Designing a minibinder against a Rhizobium lipocalin-like protein

The starting design is a helical minibinder of 93 residues that rests its third, fourth and fifth helices against a lipocalin-like domain-containing protein from Rhizobium. All structures and binding effects here come from computation, not from experiment.

Target sequence: MTMVAHSIVHPAFADTKTLTGTWKLKRWVLEDVDTKEQKPSPFGERPAGCVFFSSGRILVLITAEDRKPAEGADGQSAAFRSLYTYSGKYRLENDRFITKIDIAGDQNWVGSEQQRTYRVDGDTLIIESVPATQAGKTLRGILEWEREP

Starting binder: SDEEVAAKLKSLTEQMKNAKSAEEAAKIANEWLDIAAKNPKVANKLSKDFADAFNPKVEKYGDKLDKPFIKFLYVSAKYGLDGGKPFLQQIMQ

A model of the two together, with the target as the first chain:
């Protein structure tokens, strides 16, 4: 059936309910791509996190479970290793978003480009990393987020 | 002492190279990782050698080494072991 282009009323609201907003981390697991078994992330079973998507920019902040206030150089090193944070402008491509990182906790990430697969179902957001293989194990990160009103 | 810890970690790495079963590899990995968690600076200097010995066993024995492999990633992330860093960087970035 041929549609008349009177959808000119609005360009679809750029699917603003897909990513835009504030989200709180519910779960972070590593999935074995071959078996589908899920294992705790390196940040533990109950990491804390928040992610913001606004004006084409992502900002993410995640801290490992049982994180403690830093004491001395060793504590500061542990605090750095237990912190996952970056920001950048992103673009959407089908079921992915591509971020050009321009701010990060780890300076080595600045200037890199990150790809994530995502899906939104109402107030639930699932983000998946690109799979990585080591020692015959192909794992990817899966993060589940819940929209914060 | 740091010297005694390093000698033990090197010995466990050599035992890993020669491990003949998943059960043996898992026991060696758990012991190595427990010592590393208590002695991270010494262990870090030796962690790439450990990874080089351990990773082929993980590939060979598959699911039977899942628990020690996940422990290796966790200990590497928490205590800053360079041997686990390349994989952690791939799955985190």
């Amino acid at each position: 059936m041929t549609m008349v282009a009177h959808s000119i009323v609005h360009p679809a609201f750029a699917d603003t309910k897909t990513l835009t907003g504030t989200w709180k981390l519910k779960r972070w697991v590593l999935e074995d791509v071959d078996t589908k078994e899920q294992k705790p992330s390196p940040f533990g079973e109950r990491p804390a996190g928040c992610v913001f998507f606004s004006s084409g920019r992502i900002l993410v902040l995640i801290t490992a479970e049982d994180r403690k206030p830093a004491e001395g150089a060793d504590g500061q090193s542990a605090a750095f290793r237990s912190l996952y944070t970056y920001s950048g402008k992103y673009r959407l491509e089908n079921d992915r978003f591509i971020t050009k990182i321009d701010i990060a906790g780890d300076q080595n990430w600045v200037g890199s480009e990150q790809q994530r697969t995502y899906r939104v179902d109402g107030d639930t957001l699932i983000i998946e990393s690109v799979p990585a293989t080591q020692a015959g194990k192909t794992l990817r990160g899966i993060l589940e987020w819940e929209r914060e009103p | 002492s740091d010297e005694e810890v390093a000698a033990k970690l090197k010995s466990l790495t050599e035992q890993m190279k020669n491990a003949k079963s998943a059960e043996e590899a898992a026991k060696i990995a758990n012991e190595w990782l427990d010592i590393a968690a208590k002695n991270p600076k010494v262990a870090n200097k030796l962690s790439k050698d450990f990874a080089d010995a351990f990773n082929p066993k993980v590939e060979k024995y598959g699911d039977k080494l899942d628990k020690p492999f996940i422990k290796f990633l966790y200990v590497s992330a928490k205590y800053g072991l360079d041997g686990g860093k390349p994989f952690l960087q791939q799955i985190m970035q």

Binder helix 3 and the start of helix 4 lie against target A135 and K137, and helix 4 continues past target K39 to R81. Helix 5 presents F87, I91 and M92 to a largely nonpolar surface. Below, residues belong to the binder unless marked as the target's, and each mutant is made from and compared with the baseline, the best design so far.

The first mutant is G80→W + I91→W. G80, in a loop, grazes target R81, while I91 rests on target L30. Predicted binding is greatly reduced, and no reliable bound arrangement emerges. There may be too little room for tryptophan at one or both sites.

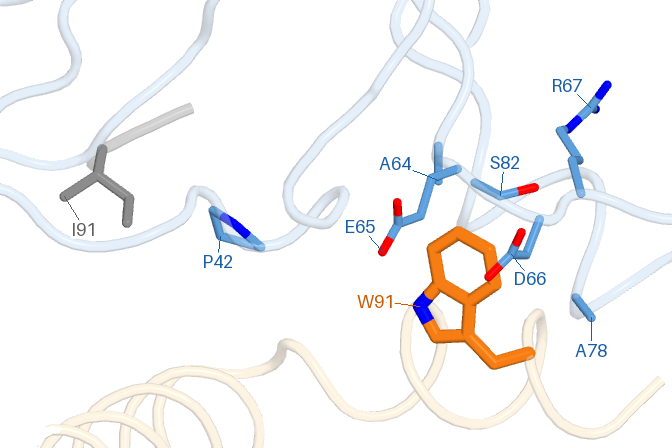
I91→W overlaid on the earlier pose, with the old side chain gray, the new one orange and target residues, including P42, A78 and S82, blue. Here and below, any dashes link polar atoms that lie close in one sampled model; the text follows the consensus of the predictions, so the two can differ.

Next comes N55→I + F87→S. N55 in helix 3 touches target A135, and F87 covers target A132, T133, Q134 and L139. This is a far poorer predicted binder, with no dependable placement. Losing the broad phenyl ring is a plausible cause, although isoleucine may contribute.

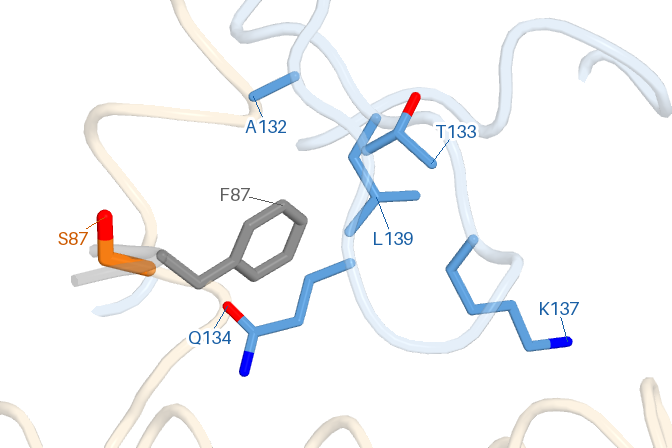
F87→S overlaid on the earlier pose, near target A132, Q134 and L139.

K78→Q + F87→H puts a smaller, polar ring on that same patch and replaces a helix 4 lysine whose backbone hydrogen-bonds to target R81. Predicted affinity is lower. Q78 keeps the backbone bond, but H87 retains only target Q134, leaving I91 to pick up target L139. Histidine probably covers the patch less well than phenylalanine.

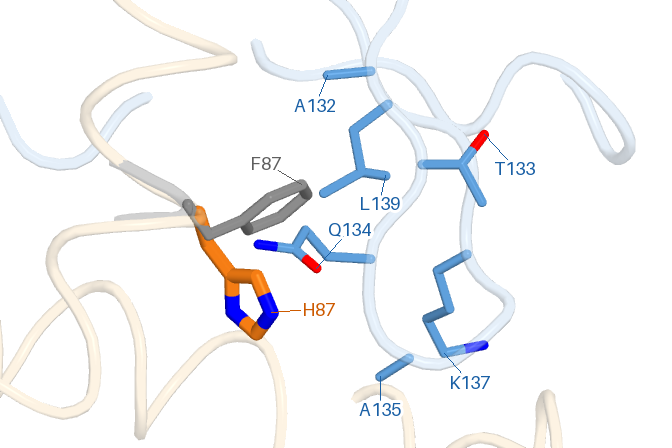
F87→H beside target A132, T133, Q134 and L139.

Y74→V + F87→T replaces the same phenylalanine and a helix 4 tyrosine that skims target P42. The pair is predicted to be harmful. V74 stays marginal, T87 reaches only target Q134, and Q93 loses a backbone hydrogen bond to target Q114. I91 again gains target L139, apparently without making up for the ring.

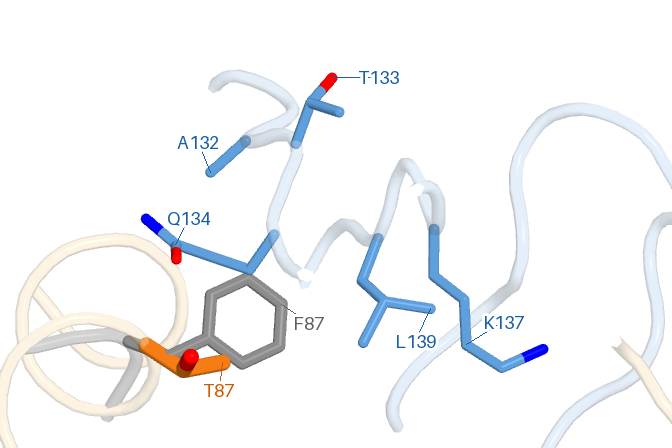
F87→T beside target A132, Q134 and L139.

Now consider G62→Q + M92→I. The loop residue G62 bonds through its backbone to target K137, and M92 nestles among target W28, P42, F43 and Y84. The mutant comes out far behind in the prediction, its position on the target uncertain. Branched isoleucine may fit the aromatic pocket badly, or the loop may need glycine's flexibility.

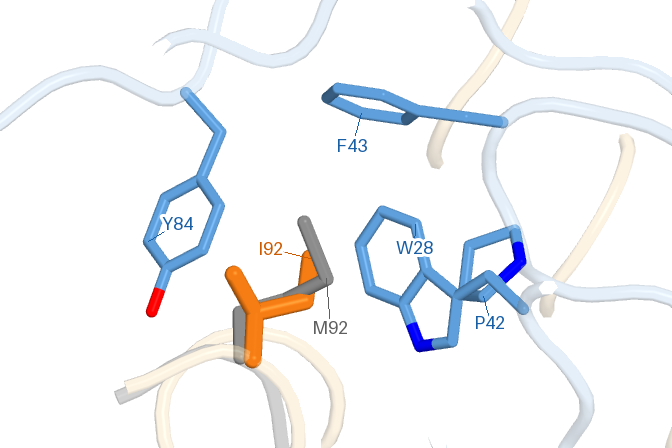
M92→I with target W28, P42, F43 and Y84.

E59→D + I91→S shortens two side chains, which touch target A135 and L30 respectively. Predicted affinity is much lower, and the binder cannot be placed reliably. Serine offers little to a leucine neighbour, so lost hydrophobic contact is a reasonable guess, though the substitutions are not separated.

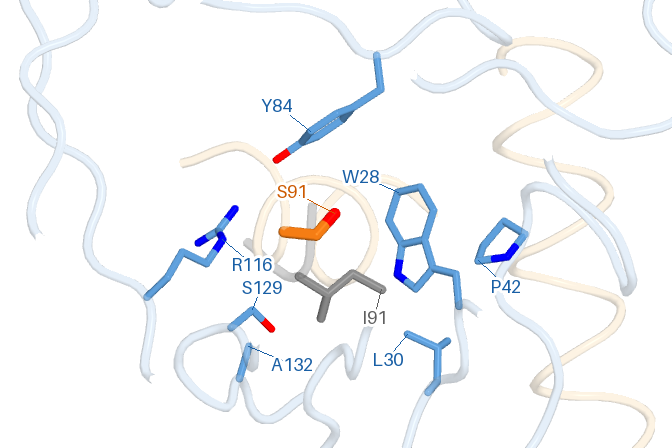
I91→S with target W28, L30, S129 and A132.

In A29→L + I70→W, A29 lies in helix 2 without lasting target contact, while I70 in helix 4 leans on target K39. Predicted binding is greatly improved, and both substitutions enter the baseline. W70 spans target L30, K39 and L139, and N55 gains target Q134. L29 remains out of contact, so the large indole bridging nonpolar strand surfaces is the likelier cause. The gain comes despite lost salt bridges from K41 to target D74 and from D63 to target K137, and the loss of the G62 backbone bond.

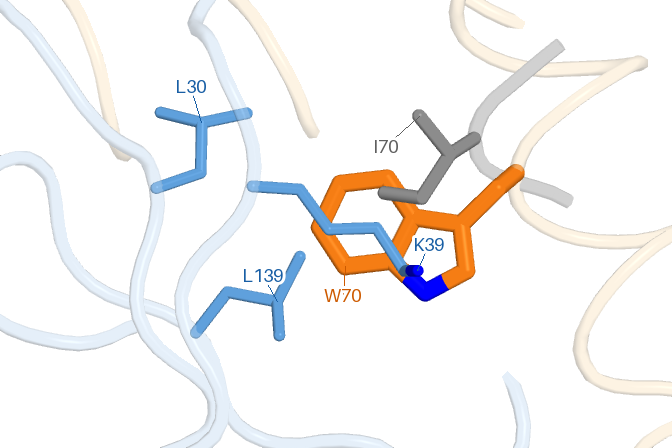
I70→W with target L30, K39 and L139.

On this baseline, F69→L + Q90→N trims a helix 4 ring touching target A135, K137 and L139, and a helix 5 glutamine touching target A132. The pair is predicted to be very harmful. L69 keeps only target K137, and N55 loses target Q134, although D63 regains its salt bridge. Since N90 still meets target A132, reduced coverage at position 69 is the more visible explanation.

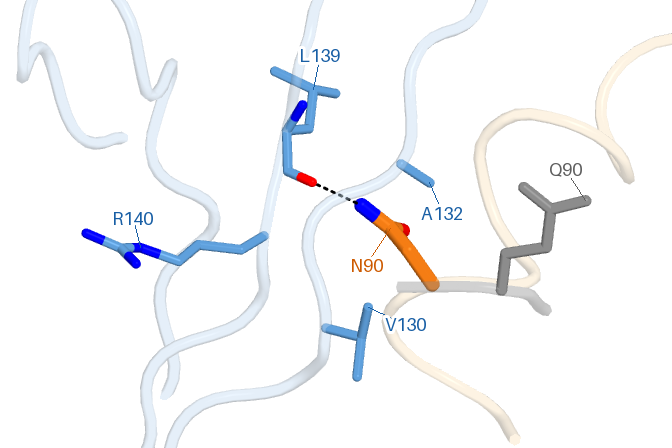
Q90→N near target V130, A132, L139 and R140.

The next mutant is N55→D + I91→L. N55 touches target Q134 and A135. I91 now contacts target L30, A132, L139 and R140, with backbone hydrogen bonds to target S129 and G141. Predicted binding is essentially unchanged, and the baseline stays. D55 hydrogen-bonds to target Q134, while L91 keeps target L30, L139 and S129. A similarly sized aliphatic residue seems acceptable at 91, unless the new bond masks a loss.

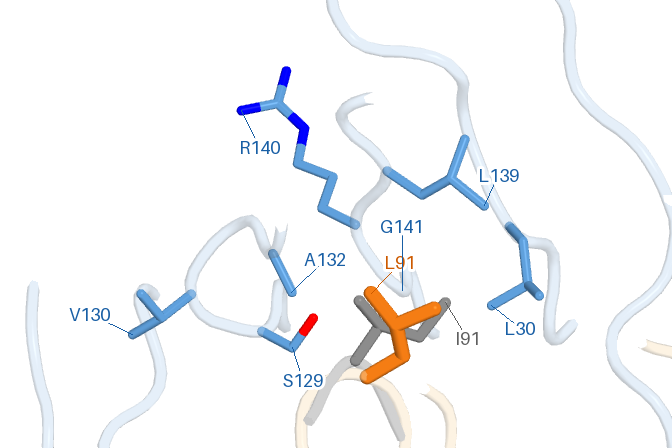
I91→L among target L30, S129, L139 and G141.

G80→E + Q90→Y alters the loop glycine near target R81 and the glutamine against target A132. Predicted binding is sharply reduced, with no trustworthy complex to inspect. An opposite charge near arginine is thus no guarantee of benefit. The loop may depend on glycine, or tyrosine may crowd helix 5.

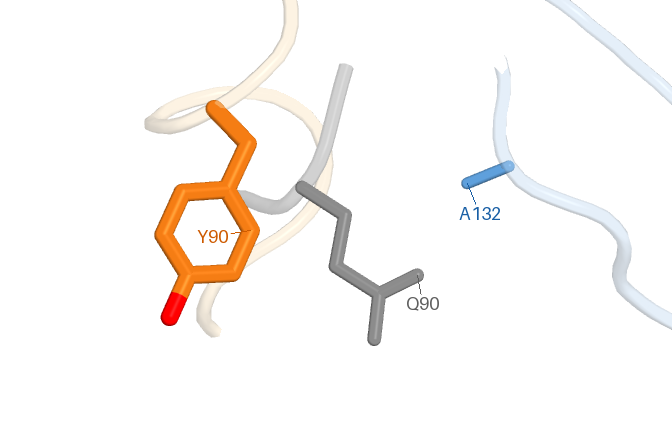
Q90→Y overlaid on the earlier pose, beside target A132.

A37→E + A77→Y replaces one alanine off the interface in helix 2 and another in helix 4 that touches target P42. This is a better predicted binder and becomes the baseline. Y77 reaches target P42 and F43 and hydrogen-bonds to the backbone of target R81, while F69 gains target Q134. Binder E37 finds no lasting partner, so tyrosine's combination of ring and hydroxyl probably explains the gain.

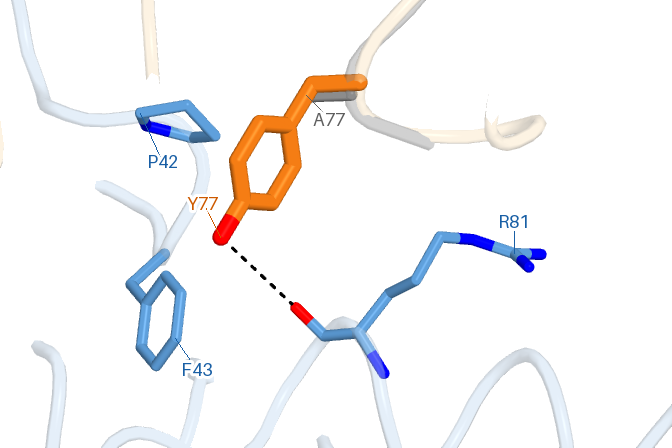
A77→Y with target P42, F43 and R81.

In N55→Y + G84→A, N55 lies against target Q134 and A135, and G84 in helix 5 has no persistent target contact. The mutant comes out ahead in the prediction, and both substitutions are carried forward. Y55 keeps the same partners, A84 gains none, and F69 and I91 actually shed some, so the contacts do not explain the result. Tyrosine might cover its partners more fully, or alanine might steady the helix.

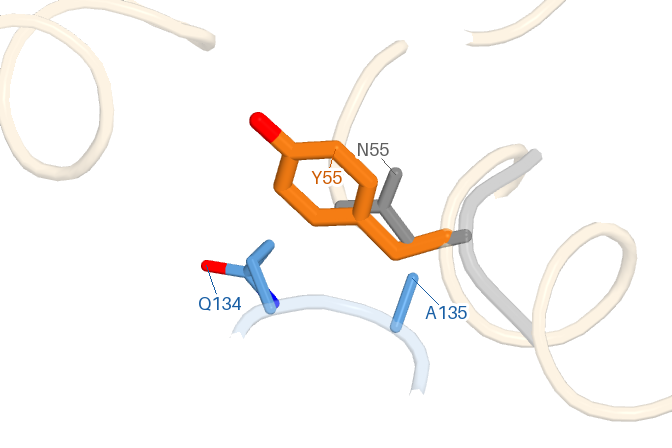
N55→Y beside target Q134 and A135.

Y55→F + M92→F removes that tyrosine's hydroxyl and replaces the methionine lying against target W28, P42 and F43. Predicted affinity is lower. F55 keeps its neighbours, but F92 trades target F43 for L30, and I91 loses target L30, R140 and its backbone bond to target G141. The rigid ring at 92 seems to dislodge the residue next to it.

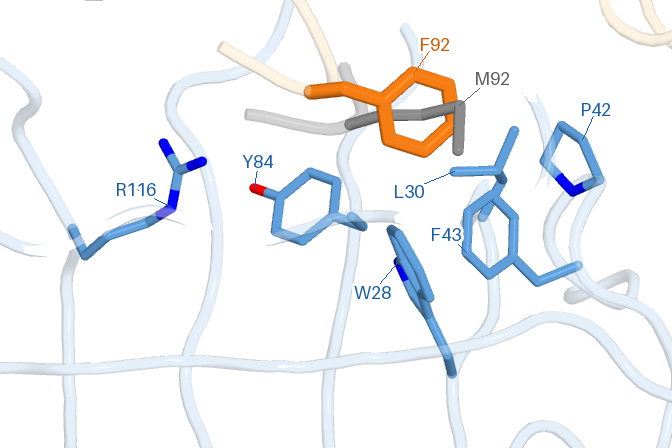
M92→F among target W28, L30, P42 and F43.

Take F69→Y + L88→I next. F69 by now rests only on target K137, and L88 in helix 5 brushes target P42. Predicted binding is reduced. Yet Y69 and Y55 both form hydrogen bonds to target Q134, and I88 remains peripheral, so the contacts offer no clear cause. Taking a hydroxyl out of water has a cost, and isoleucine is less favourable in a helix than leucine; either could matter.

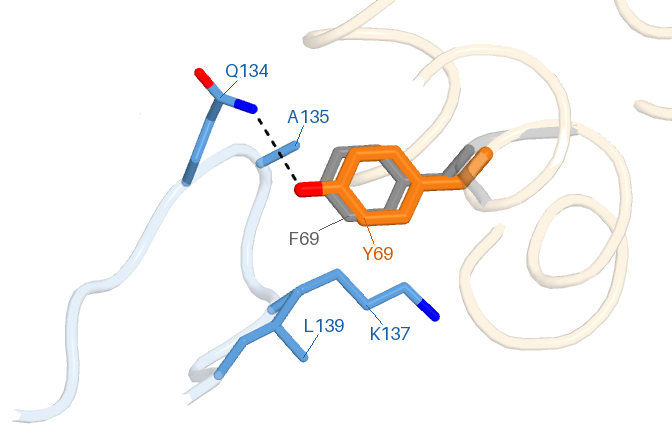
F69→Y near target Q134, A135 and K137.

In N30→D + D66→T, N30 sits off the interface in helix 2. D66 in helix 4 forms a salt bridge with target K137 but lies near the acidic target residues D32 and E37. The pair is predicted to be harmless, without real gain, and is not kept. D30 stays out of contact, and T66 hydrogen-bonds to target K137. Relief from repulsion may offset the lost salt bridge.

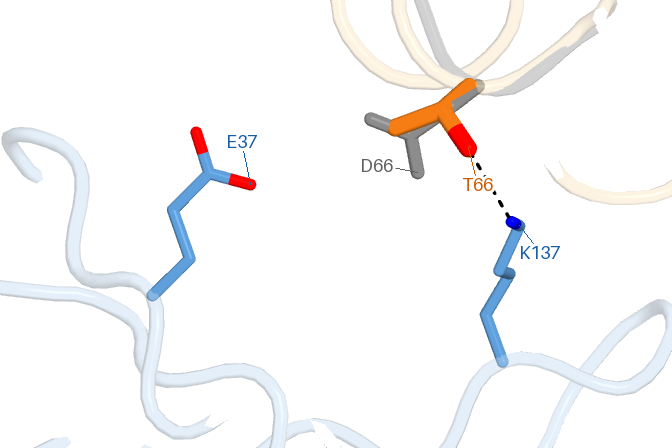
D66→T with target E37 and K137.

Y79→R + F87→M changes a helix 4 residue at the fringe of target R81 and the ring over target A132, T133, Q134 and L139. The result is a poorer predicted binder. M87 keeps all but target T133, and Q90 gains a hydrogen bond to the backbone of target V130. A flat ring may suit this patch better than a flexible chain, though R79 also brings positive charge near target R81.

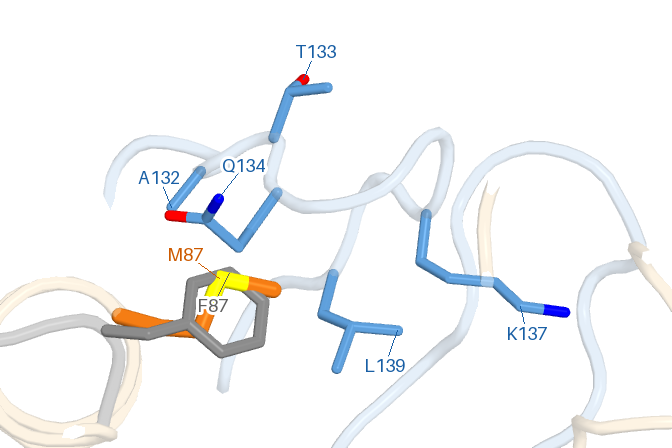
F87→M beside target A132, T133, Q134 and L139.

W70→M + M92→A shrinks the residue spanning target L30, K39 and L139 and the one against target W28, P42 and F43. It comes out behind in the prediction. M70 reaches only target K39, A92 keeps only its backbone bond to target Y84, and I91 loses target S129 and R140. Both sites give up nonpolar contact, and either could be responsible.

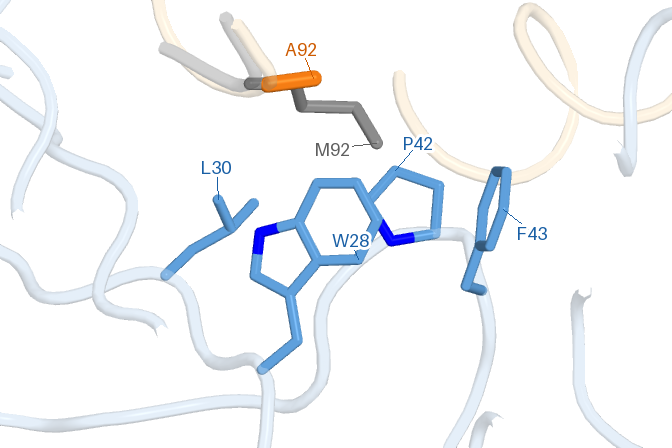
M92→A with target W28, L30, P42 and F43.

W70→Y + Y77→D changes the same tryptophan and the tyrosine contacting target P42, F43 and R81. The pair is predicted to be harmful. Y70 misses target L30, D77 retains only target P42, and Y74 loses its hydrogen bond to the backbone of target P40. Helix 4 probably benefits from the reach of its large rings, though their shares cannot be separated.

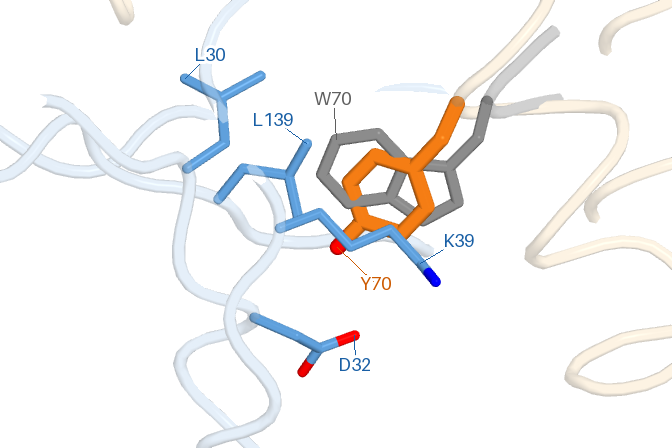
W70→Y with target L30, D32, K39 and L139.

The best design overall carries A29→L + A37→E + N55→Y + I70→W + A77→Y + G84→A. It is a far better predicted binder than the starting design, and its interface is modelled with confidence.

Final binder: SDEEVAAKLKSLTEQMKNAKSAEEAAKILNEWLDIAEKNPKVANKLSKDFADAFYPKVEKYGDKLDKPFWKFLYVSYKYGLDGAKPFLQQIMQ

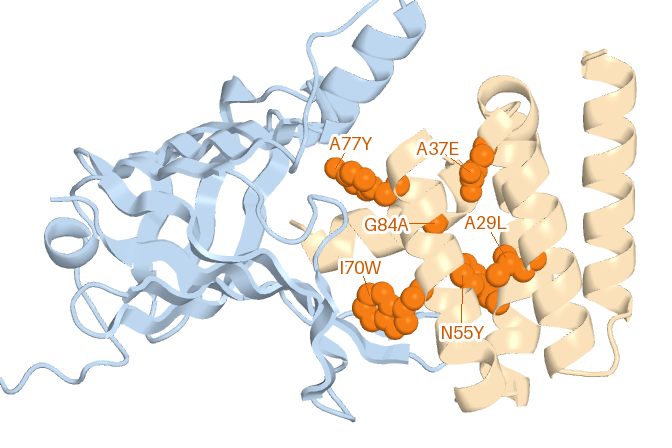
The final complex, with the target pale blue, the binder pale orange and side chains that differ from the start as orange spheres.

For this target, the predictions favour broad nonpolar coverage from helices 4 and 5, although paired substitutions make each assignment an inference. They favour tryptophan at 70 across target L30, K39 and L139, and tyrosine at 77 against target P42 and F43, bonded to the backbone of target R81. Helix 5 does best with phenylalanine at 87, isoleucine or perhaps leucine at 91, and flexible methionine at 92 beside target W28. Tyrosine at 55 and phenylalanine at 69 cover the target stretch from Q134 to K137, while the salt bridge from position 66 appears replaceable.

The predictions argue against shrinking these nonpolar anchors or making them polar, against rings at 91 or 92, and, less certainly, against replacing Q90 or the loop glycines G62 and G80. Added bulk appears most useful where an existing contact can extend onto neighbouring nonpolar surface, as at positions 70 and 77.